Mutating a minibinder against a DUF1311 protein

The starting design was a helical minibinder of 73 residues, set against a DUF1311 domain-containing protein from Sphingomonadaceae. All structures and outcomes here were predicted by computer, and none was measured.

Target sequence: MPAVIFIMAIQAAIAGPPQDTTEGCNDKYGTAALSSCYSEHAESWKRRVIAAYPIALDHTKGRQRDALKRAQDAWLKYRAASCEFYELEQGSIHFIWGAYCMLDLTRRRALELEEYVQP

Starting binder: MPRRRTPARRHLERQLIAGLLKHLGLPLAGLPDDQAREVRRIVVEAIDEASETDDDIGDILEARVRRYLAAQQ

Predicted complex (target, then binder):
């Protein structure tokens, strides 16, 4: 009976949500302070996209390389449009939604690109 | 969008709850259920108010925390 319990426990780890990466923002409460804190985290993820993308291109060739170039261009446009949508929300809080949108979409893309280049 | 519990809203709720607990000197783990419920209510209501007005969420939180603490006395 113990082996069945161990097997079920091991299977749980793979599909969890992305980890929260804004712990440095926990002491920020105002709109400007929170938005700035999220934007600083987004800039860190942007640097990771910028670092990973050319390496991902080097791992591809031919039509796959062309598709990655088109995907990157489309992603940049998607991020801009998606975050504009949130920035048009009502209330003072729209600045926070816009900054979080940039953070979240950029983090997801960086992680995706970094997976392409893993040894 | 701000009225529904999107991933962005859930993230902000968790973050503000953690920050409020720290501000009040309360633990992140093992908090009695009634206190945890009140901290969450303050945060959820502050987010809703900031979604409906031009008031700064920091000012909203401060006012709601002050009201809560006054009611404890």
């Amino acid at each position: 009976m113990p082996a069945v319990i161990f097997i079920m426990a091991i299977q749980a780890a793979i599909a969890g949500p992305p980890q929260d990466t804004t712990e440095g923002c926990n002491d920020k409460y105002g709109t400007a302070a929170l938005s700035s804190c999220y934007s600083e985290h987004a800039e860190s993820w942007k640097r990771r996209v910028i670092a990973a993308y050319p390496i991902a291109l080097d791992h591809t060739k031919g039509r796959q390389r062309d598709a990655l170039k088109r995907a990157q261009d489309a992603w940049l446009k998607y991020r801009a449009a998606s975050c504009e949508f949130y920035e048009l929300e009502q209330g003072s809080i729209h600045f926070i939604w816009g900054a979080y949108c940039m953070l979240d979409l950029t983090r997801r893309r960086a992680l995706e690109l970094e997976e392409y280049v893993q040894p | 969008m701000p009225r529904r519990r999107t991933p962005a809203r859930r993230h902000l709720e968790r973050q503000l709850i953690a920050g409020l607990l720290k501000h009040l000197g309360l633990p992140l783990a093992g908090l009695p259920d009634d206190q945890a419920r009140e901290v969450r209510r303050i945060v959820v209501e502050a987010i809703d108010e900031a979604s409906e007005t031009d008031d700064d969420i920091g000012d909203i939180l401060e006012a709601r925390v002050r009201r809560y603490l006054a009611a404890q006395q």

Residues below are the binder's unless assigned to the target. M1, P2, A8 and L12 covered a largely aromatic patch that included target Y86, I96, W97 and Y100. Further along helix 1, H11 and Q15 hydrogen bonded to target T22, with Q15 also reaching target C25 and Y38. L16, G19 and L20 gathered around target Y29, joined by G58 and L61 of helix 3. The end of helix 2 and the following loop made backbone hydrogen bonds to target S92 and I93, while D56 bonded to target T31.

The first mutant combined L to M at position 20 with A to E at position 50, and the modelled interaction got much weaker. M20 rested against target Y29 without the former backbone bond. E50 lost hold of target S92 and I93, and the neighbouring T53 bond went too, suggesting that a long, charged side chain suited this close backbone approach poorly.

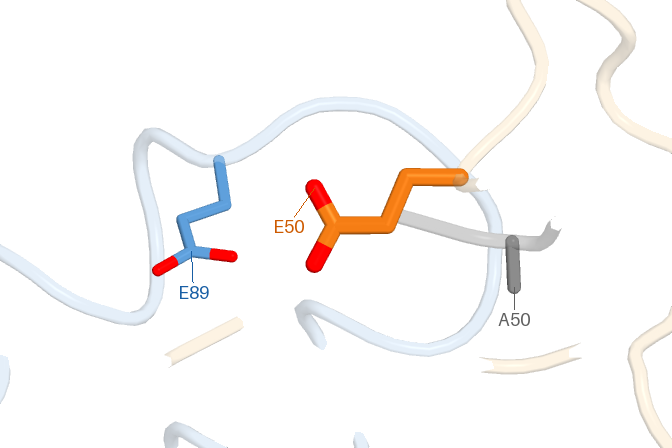
A to E at position 50 with target E89, showing the old side chain in gray, the new in orange and the target in blue. The close-ups each come from a single predicted structure, whose polar contacts are dashed; the description keeps to bonds found in a majority of the models.

Q to N at position 15, A to E at position 50 and D to N at position 56 were together far inferior by the score. No reliable placement emerged. All three original residues had hydrogen bonded to the target, so the loss could not be pinned on one.

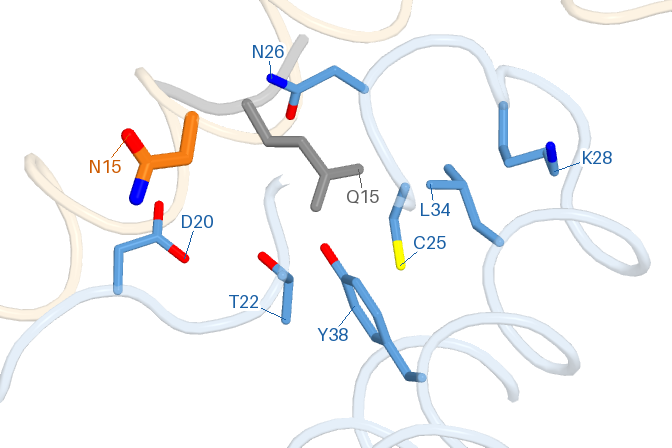
Q to N at position 15, with target T22, C25 and Y38.

With G to E at position 19 and D to L at position 54, the modelled interface deteriorated sharply, leaving the binder's position uncertain. D54 had only grazed target G91 and S92, whereas the G19 backbone had bonded to target Y29, where there may have been little room for a side chain.

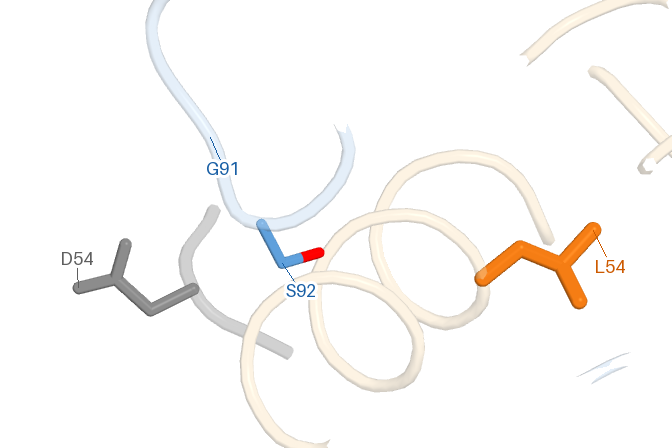
D to L at position 54, with target G91 and S92.

The next mutant carried A to L at position 50, D to E at position 54 and D to V at position 56, and was expected to reduce affinity greatly. It could not be placed with confidence. Leucine may have crowded target S92 and I93, and valine had no polar group to offer target T31.

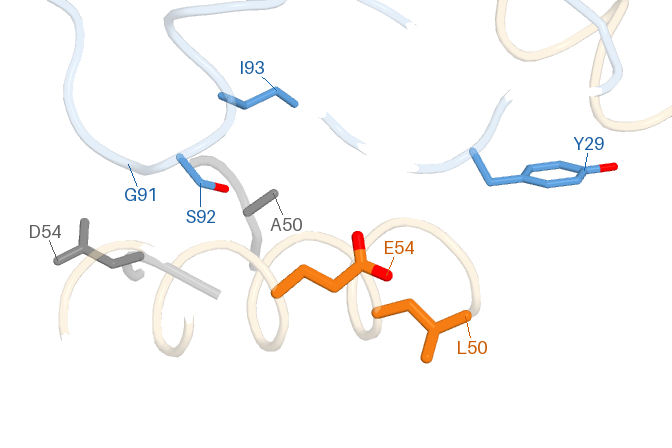
D to E at position 54 and A to L at position 50, with target G91, S92 and I93.

Changing P to L at position 2, L to F at position 16 and D to N at position 56 made the modelled interaction far weaker. The original residues had met target E89 and W97, target Y29 and target T31, respectively. Without a dependable structure, the cause stayed unresolved.

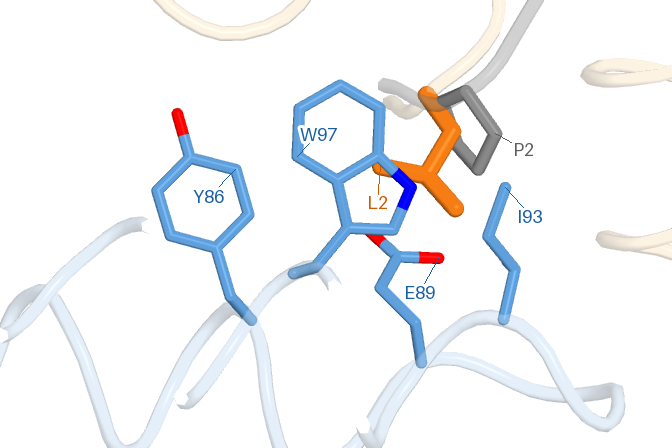
P to L at position 2, with target Y86, E89 and W97.

D to E at position 54, paired with I to S at position 57, was expected to hurt badly. The prediction settled on no convincing arrangement. I57 had lain against target G30, a contact that small, polar serine would probably fill less well.

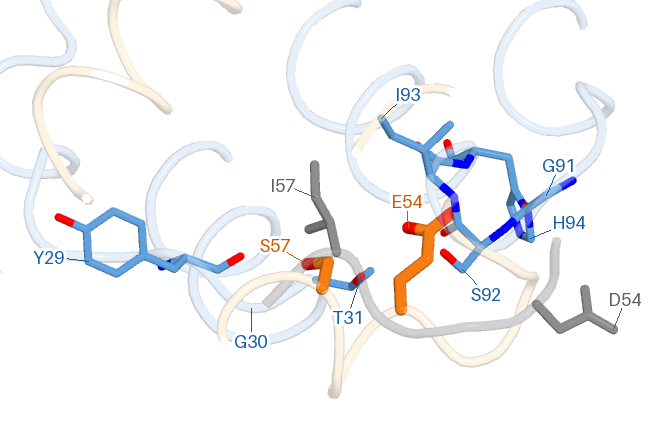
I to S at position 57 and D to E at position 54, with target G30, T31 and S92.

A mutant with R to V at position 9, G to A at position 19 and D to S at position 56 was far inferior by the score. Yet V9 leaned on target W97, S56 kept the bonds to target T31, and A19 moved its backbone bond from target Y29 to target N26. P2 lost target W97, but these contacts hardly explained so large a decline.

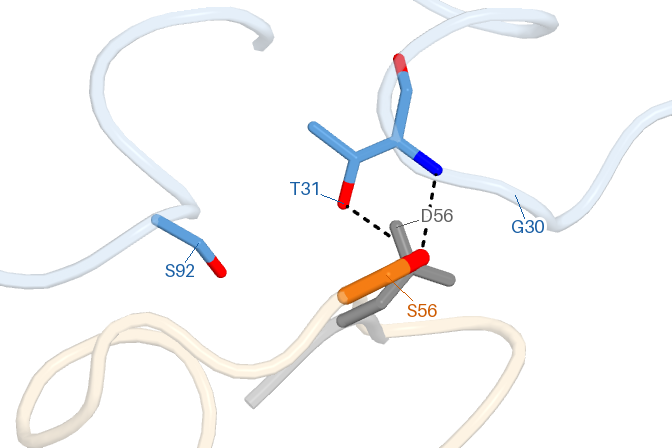
D to S at position 56, with target G30, T31 and S92.

The modelled interface deteriorated with T to V at position 53 and L to I at position 61. The binder sat differently: V53 met target Q72 and L76 instead of pairing with target S92, and I61 left target Y29. Even these conservative mutations apparently sufficed to unsettle the original seating.

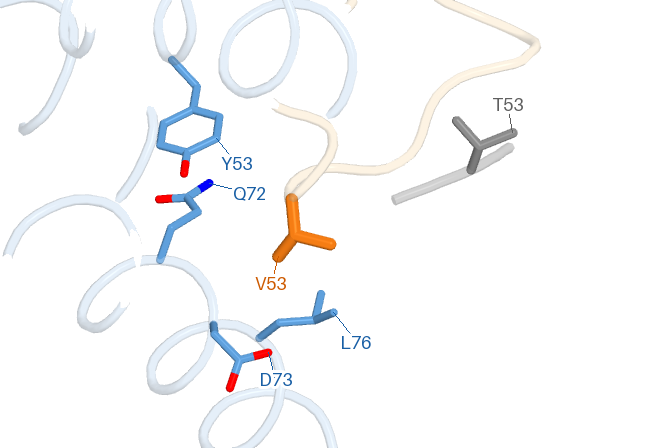
T to V at position 53, with target Q72 and L76.

A to G at position 18, L to D at position 20 and D to Q at position 56 were expected to reduce affinity. G18 made no lasting contact, D20 turned from target Y29 to target N26 and D27, and Q56 kept only part of the bonding to target T31. The new polar contacts seemed not to repay these losses, or that of the bond from A50 to target I93.

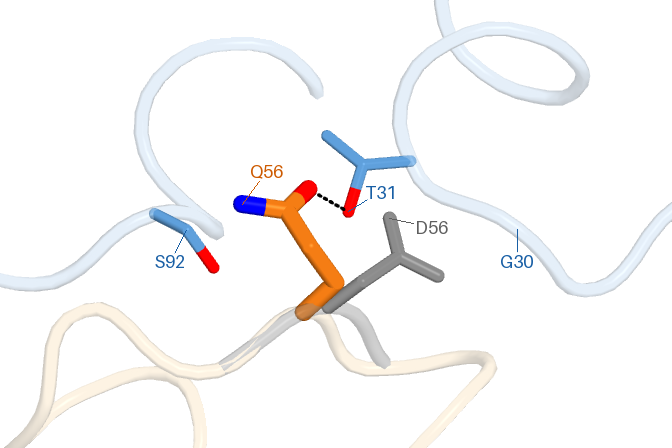
D to Q at position 56, with target G30, T31 and S92.

A to G at position 18 with D to T at position 54 left the modelled interaction essentially unchanged, and the pair was not kept. Both positions only brushed the target before and after, which probably explained their tolerance. Elsewhere, H11 and Q15 rearranged their hydrogen bonds and D56 lost one.

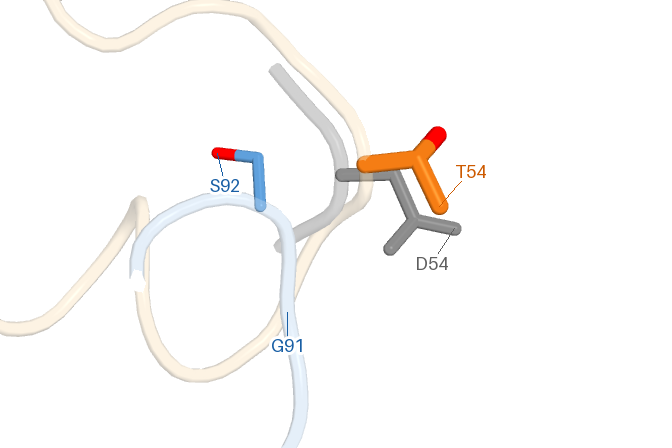
D to T at position 54, with target G91 and S92.

After L to M at position 12 and A to S at position 18, the modelled interaction got weaker. M12 still lay on target I96 and W97, and S18 remained at the fringe near target N26, so the contacts offered no clear reason.

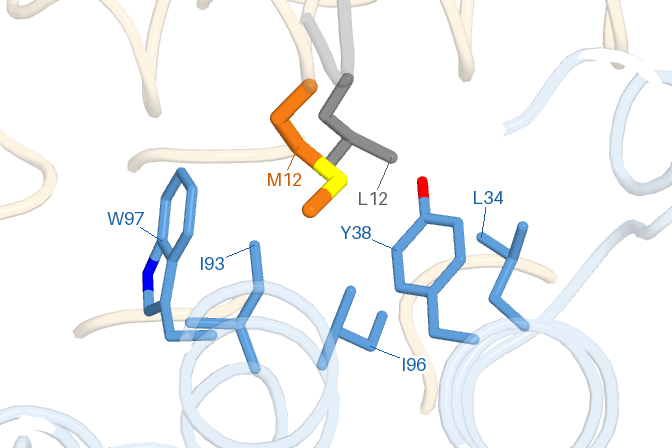
L to M at position 12, with target I96 and W97.

L to T at position 20 and D to E at position 56 were expected to hurt. E56 preserved the bonds to target T31, but T20 touched target Y29 without the earlier backbone bond. Q15 lost target Y38 and I57 lost target G30, perhaps outweighing gains at M1 and G58.

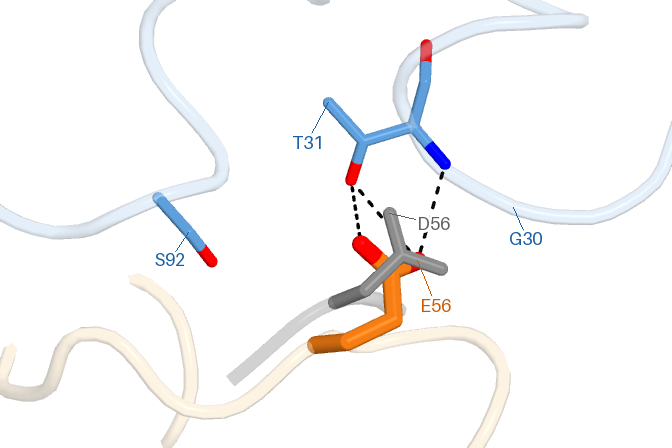
D to E at position 56, with target G30, T31 and S92.

Combining Q to L at position 15, L to M at position 20 and D to T at position 56 made the modelled interface deteriorate severely. No trustworthy pose remained. One plausible contributor was that leucine could not reproduce glutamine's side-chain hydrogen bonds around target C25.

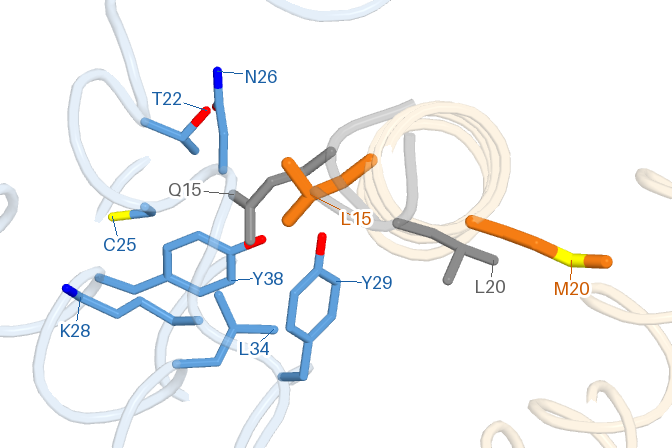
Q to L at position 15 and L to M at position 20, with target C25, Y29 and Y38.

The mutant bearing M to F at position 1, L to W at position 12 and G to N at position 19 was much inferior by the score. F1 and W12 both reached target W97 and Y100, but P2, A8 and H11 each lost a contact, and N19 met target N26 instead of bonding to target Y29. The added bulk may have displaced its neighbours.

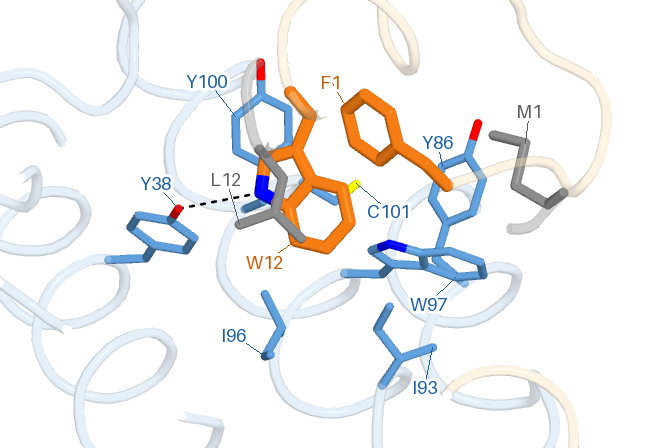
L to W at position 12 and M to F at position 1, with target Y38, W97 and Y100.

R to Q at position 9, H to E at position 11 and Q to R at position 15 weakened the modelled interaction. The binder shifted, with Q9 against target Y86 and W97 and R15 forming a salt bridge to target D20. This apparently did not offset the bonds lost from position 11 to target T22 and from position 15 to target C25 and Y38.

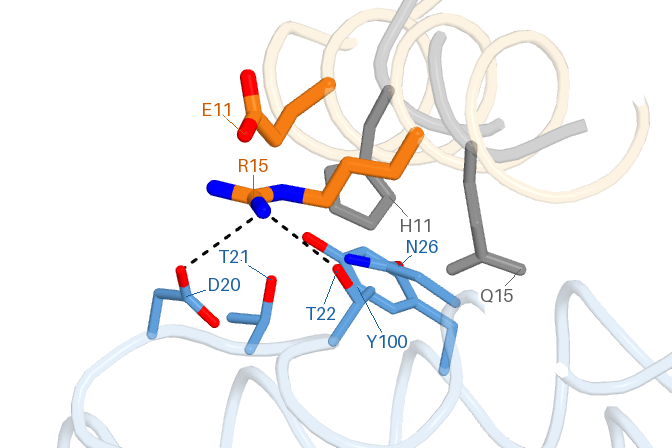
Q to R at position 15 and H to E at position 11, with target D20, T22 and Y100.

D to S at position 55 with G to P at position 58 was expected to reduce affinity steeply, and gave no credible placement. G58 had paired its backbone with that of target Y29. Proline, rigid and lacking an amide hydrogen, probably disrupted this, although the D55 bond to target S92 may also have suffered.

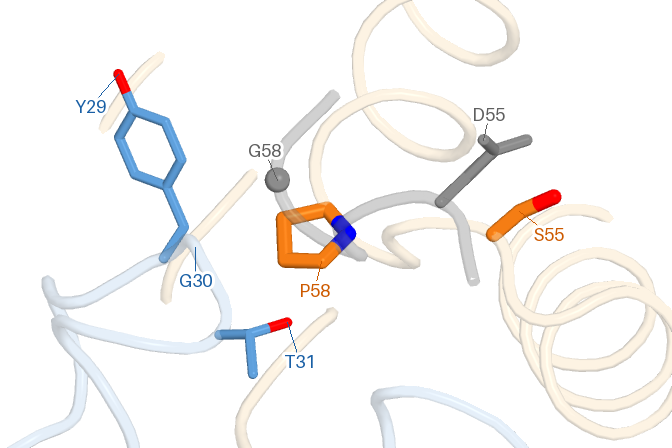
G to P at position 58 and D to S at position 55, with target Y29, G30 and T31.

R to F at position 9, P to T at position 27 and S to G at position 51 were superior by the score, and this mutant replaced the start as the working design. Like their predecessors, F9 skimmed target W97, G51 skimmed target Q90, G91 and I93, and T27 had no stable contact. The benefit may have been indirect: M1 and P2 gained contacts with target E89, W97 and Y86, although Q15 lost its bonds to target T22 and Y38.

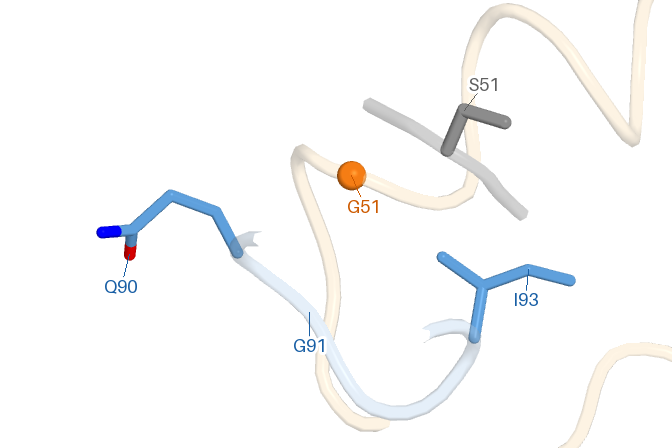
S to G at position 51, with target Q90, G91 and I93.

On that background, F to I at position 9, L to D at position 16 and D to L at position 55 made the modelled interaction much weaker, so the working design stood. The mutant's pose was uncertain. L16 had rested on target Y29, and burying a charge there was probably costly.

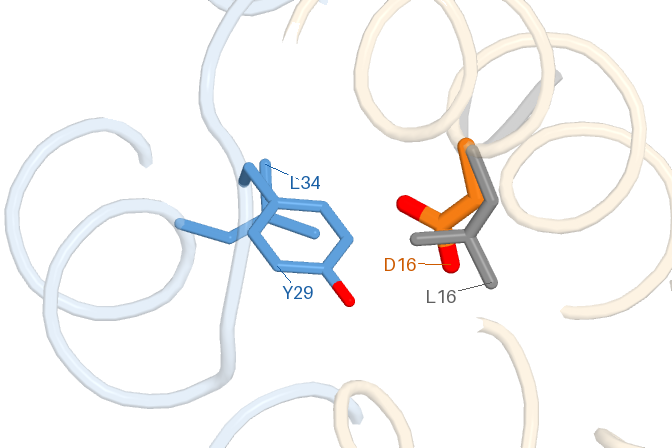
L to D at position 16, with target Y29 and L34.

With A to Q at position 18 and E to M at position 62, the modelled interface improved, and both mutations entered the working design. Q18 stayed peripheral, near target N26. M62 exchanged glutamate's hydrogen bond to target Y29 for packing against it, suggesting that this tyrosine favored nonpolar neighbours. A50 also recovered its backbone bonds to target S92 and I93.

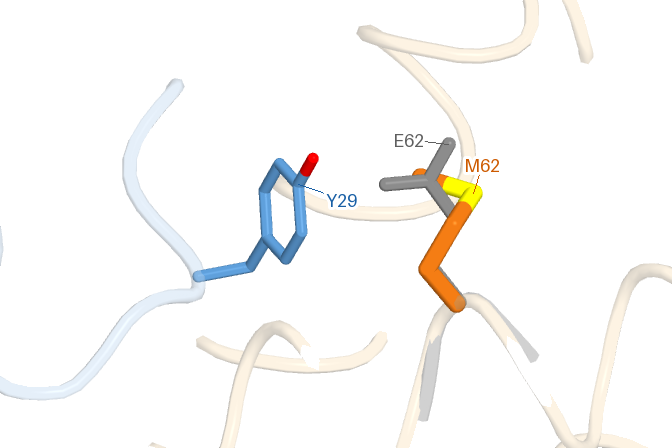
E to M at position 62, with target Y29.

This last mutant, carrying F9, Q18, T27, G51 and M62, was the best overall. It was far superior to the start by the score, and its interface was predicted with confidence.

Final binder: MPRRRTPAFRHLERQLIQGLLKHLGLTLAGLPDDQAREVRRIVVEAIDEAGETDDDIGDILMARVRRYLAAQQ

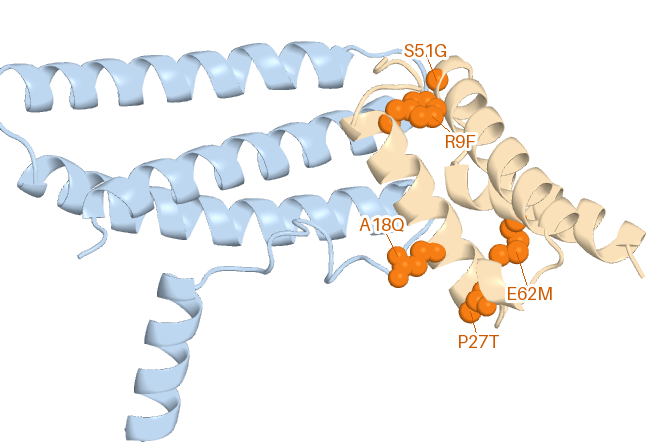
The final complex, with the target pale blue, the binder pale orange and side chains that differ from the start as orange spheres.

Because mutations always came in groups, lessons about single positions remained inferences. The predictions favored nonpolar cover in two places: M1, P2, A8, F9 and L12 over the patch around target W97 and Y100, and L16, L20 and M62, assisted by H23, around target Y29. Between them they favored polar H11 and Q15, finally bonded to target Y38 and to the backbone of target C25 and K28, respectively. They also favored small residues where backbones met, with G19 beside target N26 and A50 beside target S92 and I93, and a stretch retaining T53, D55, D56 and I57 against target S92, G30 and T31.

Peripheral positions 18 and 54 tolerated some change. The mutations to avoid, by these predictions, were larger side chains at positions 12, 19 and 50, acids at 16 and 20, proline at 58, and replacements of Q15, L20 or D56, even those that kept similar contacts.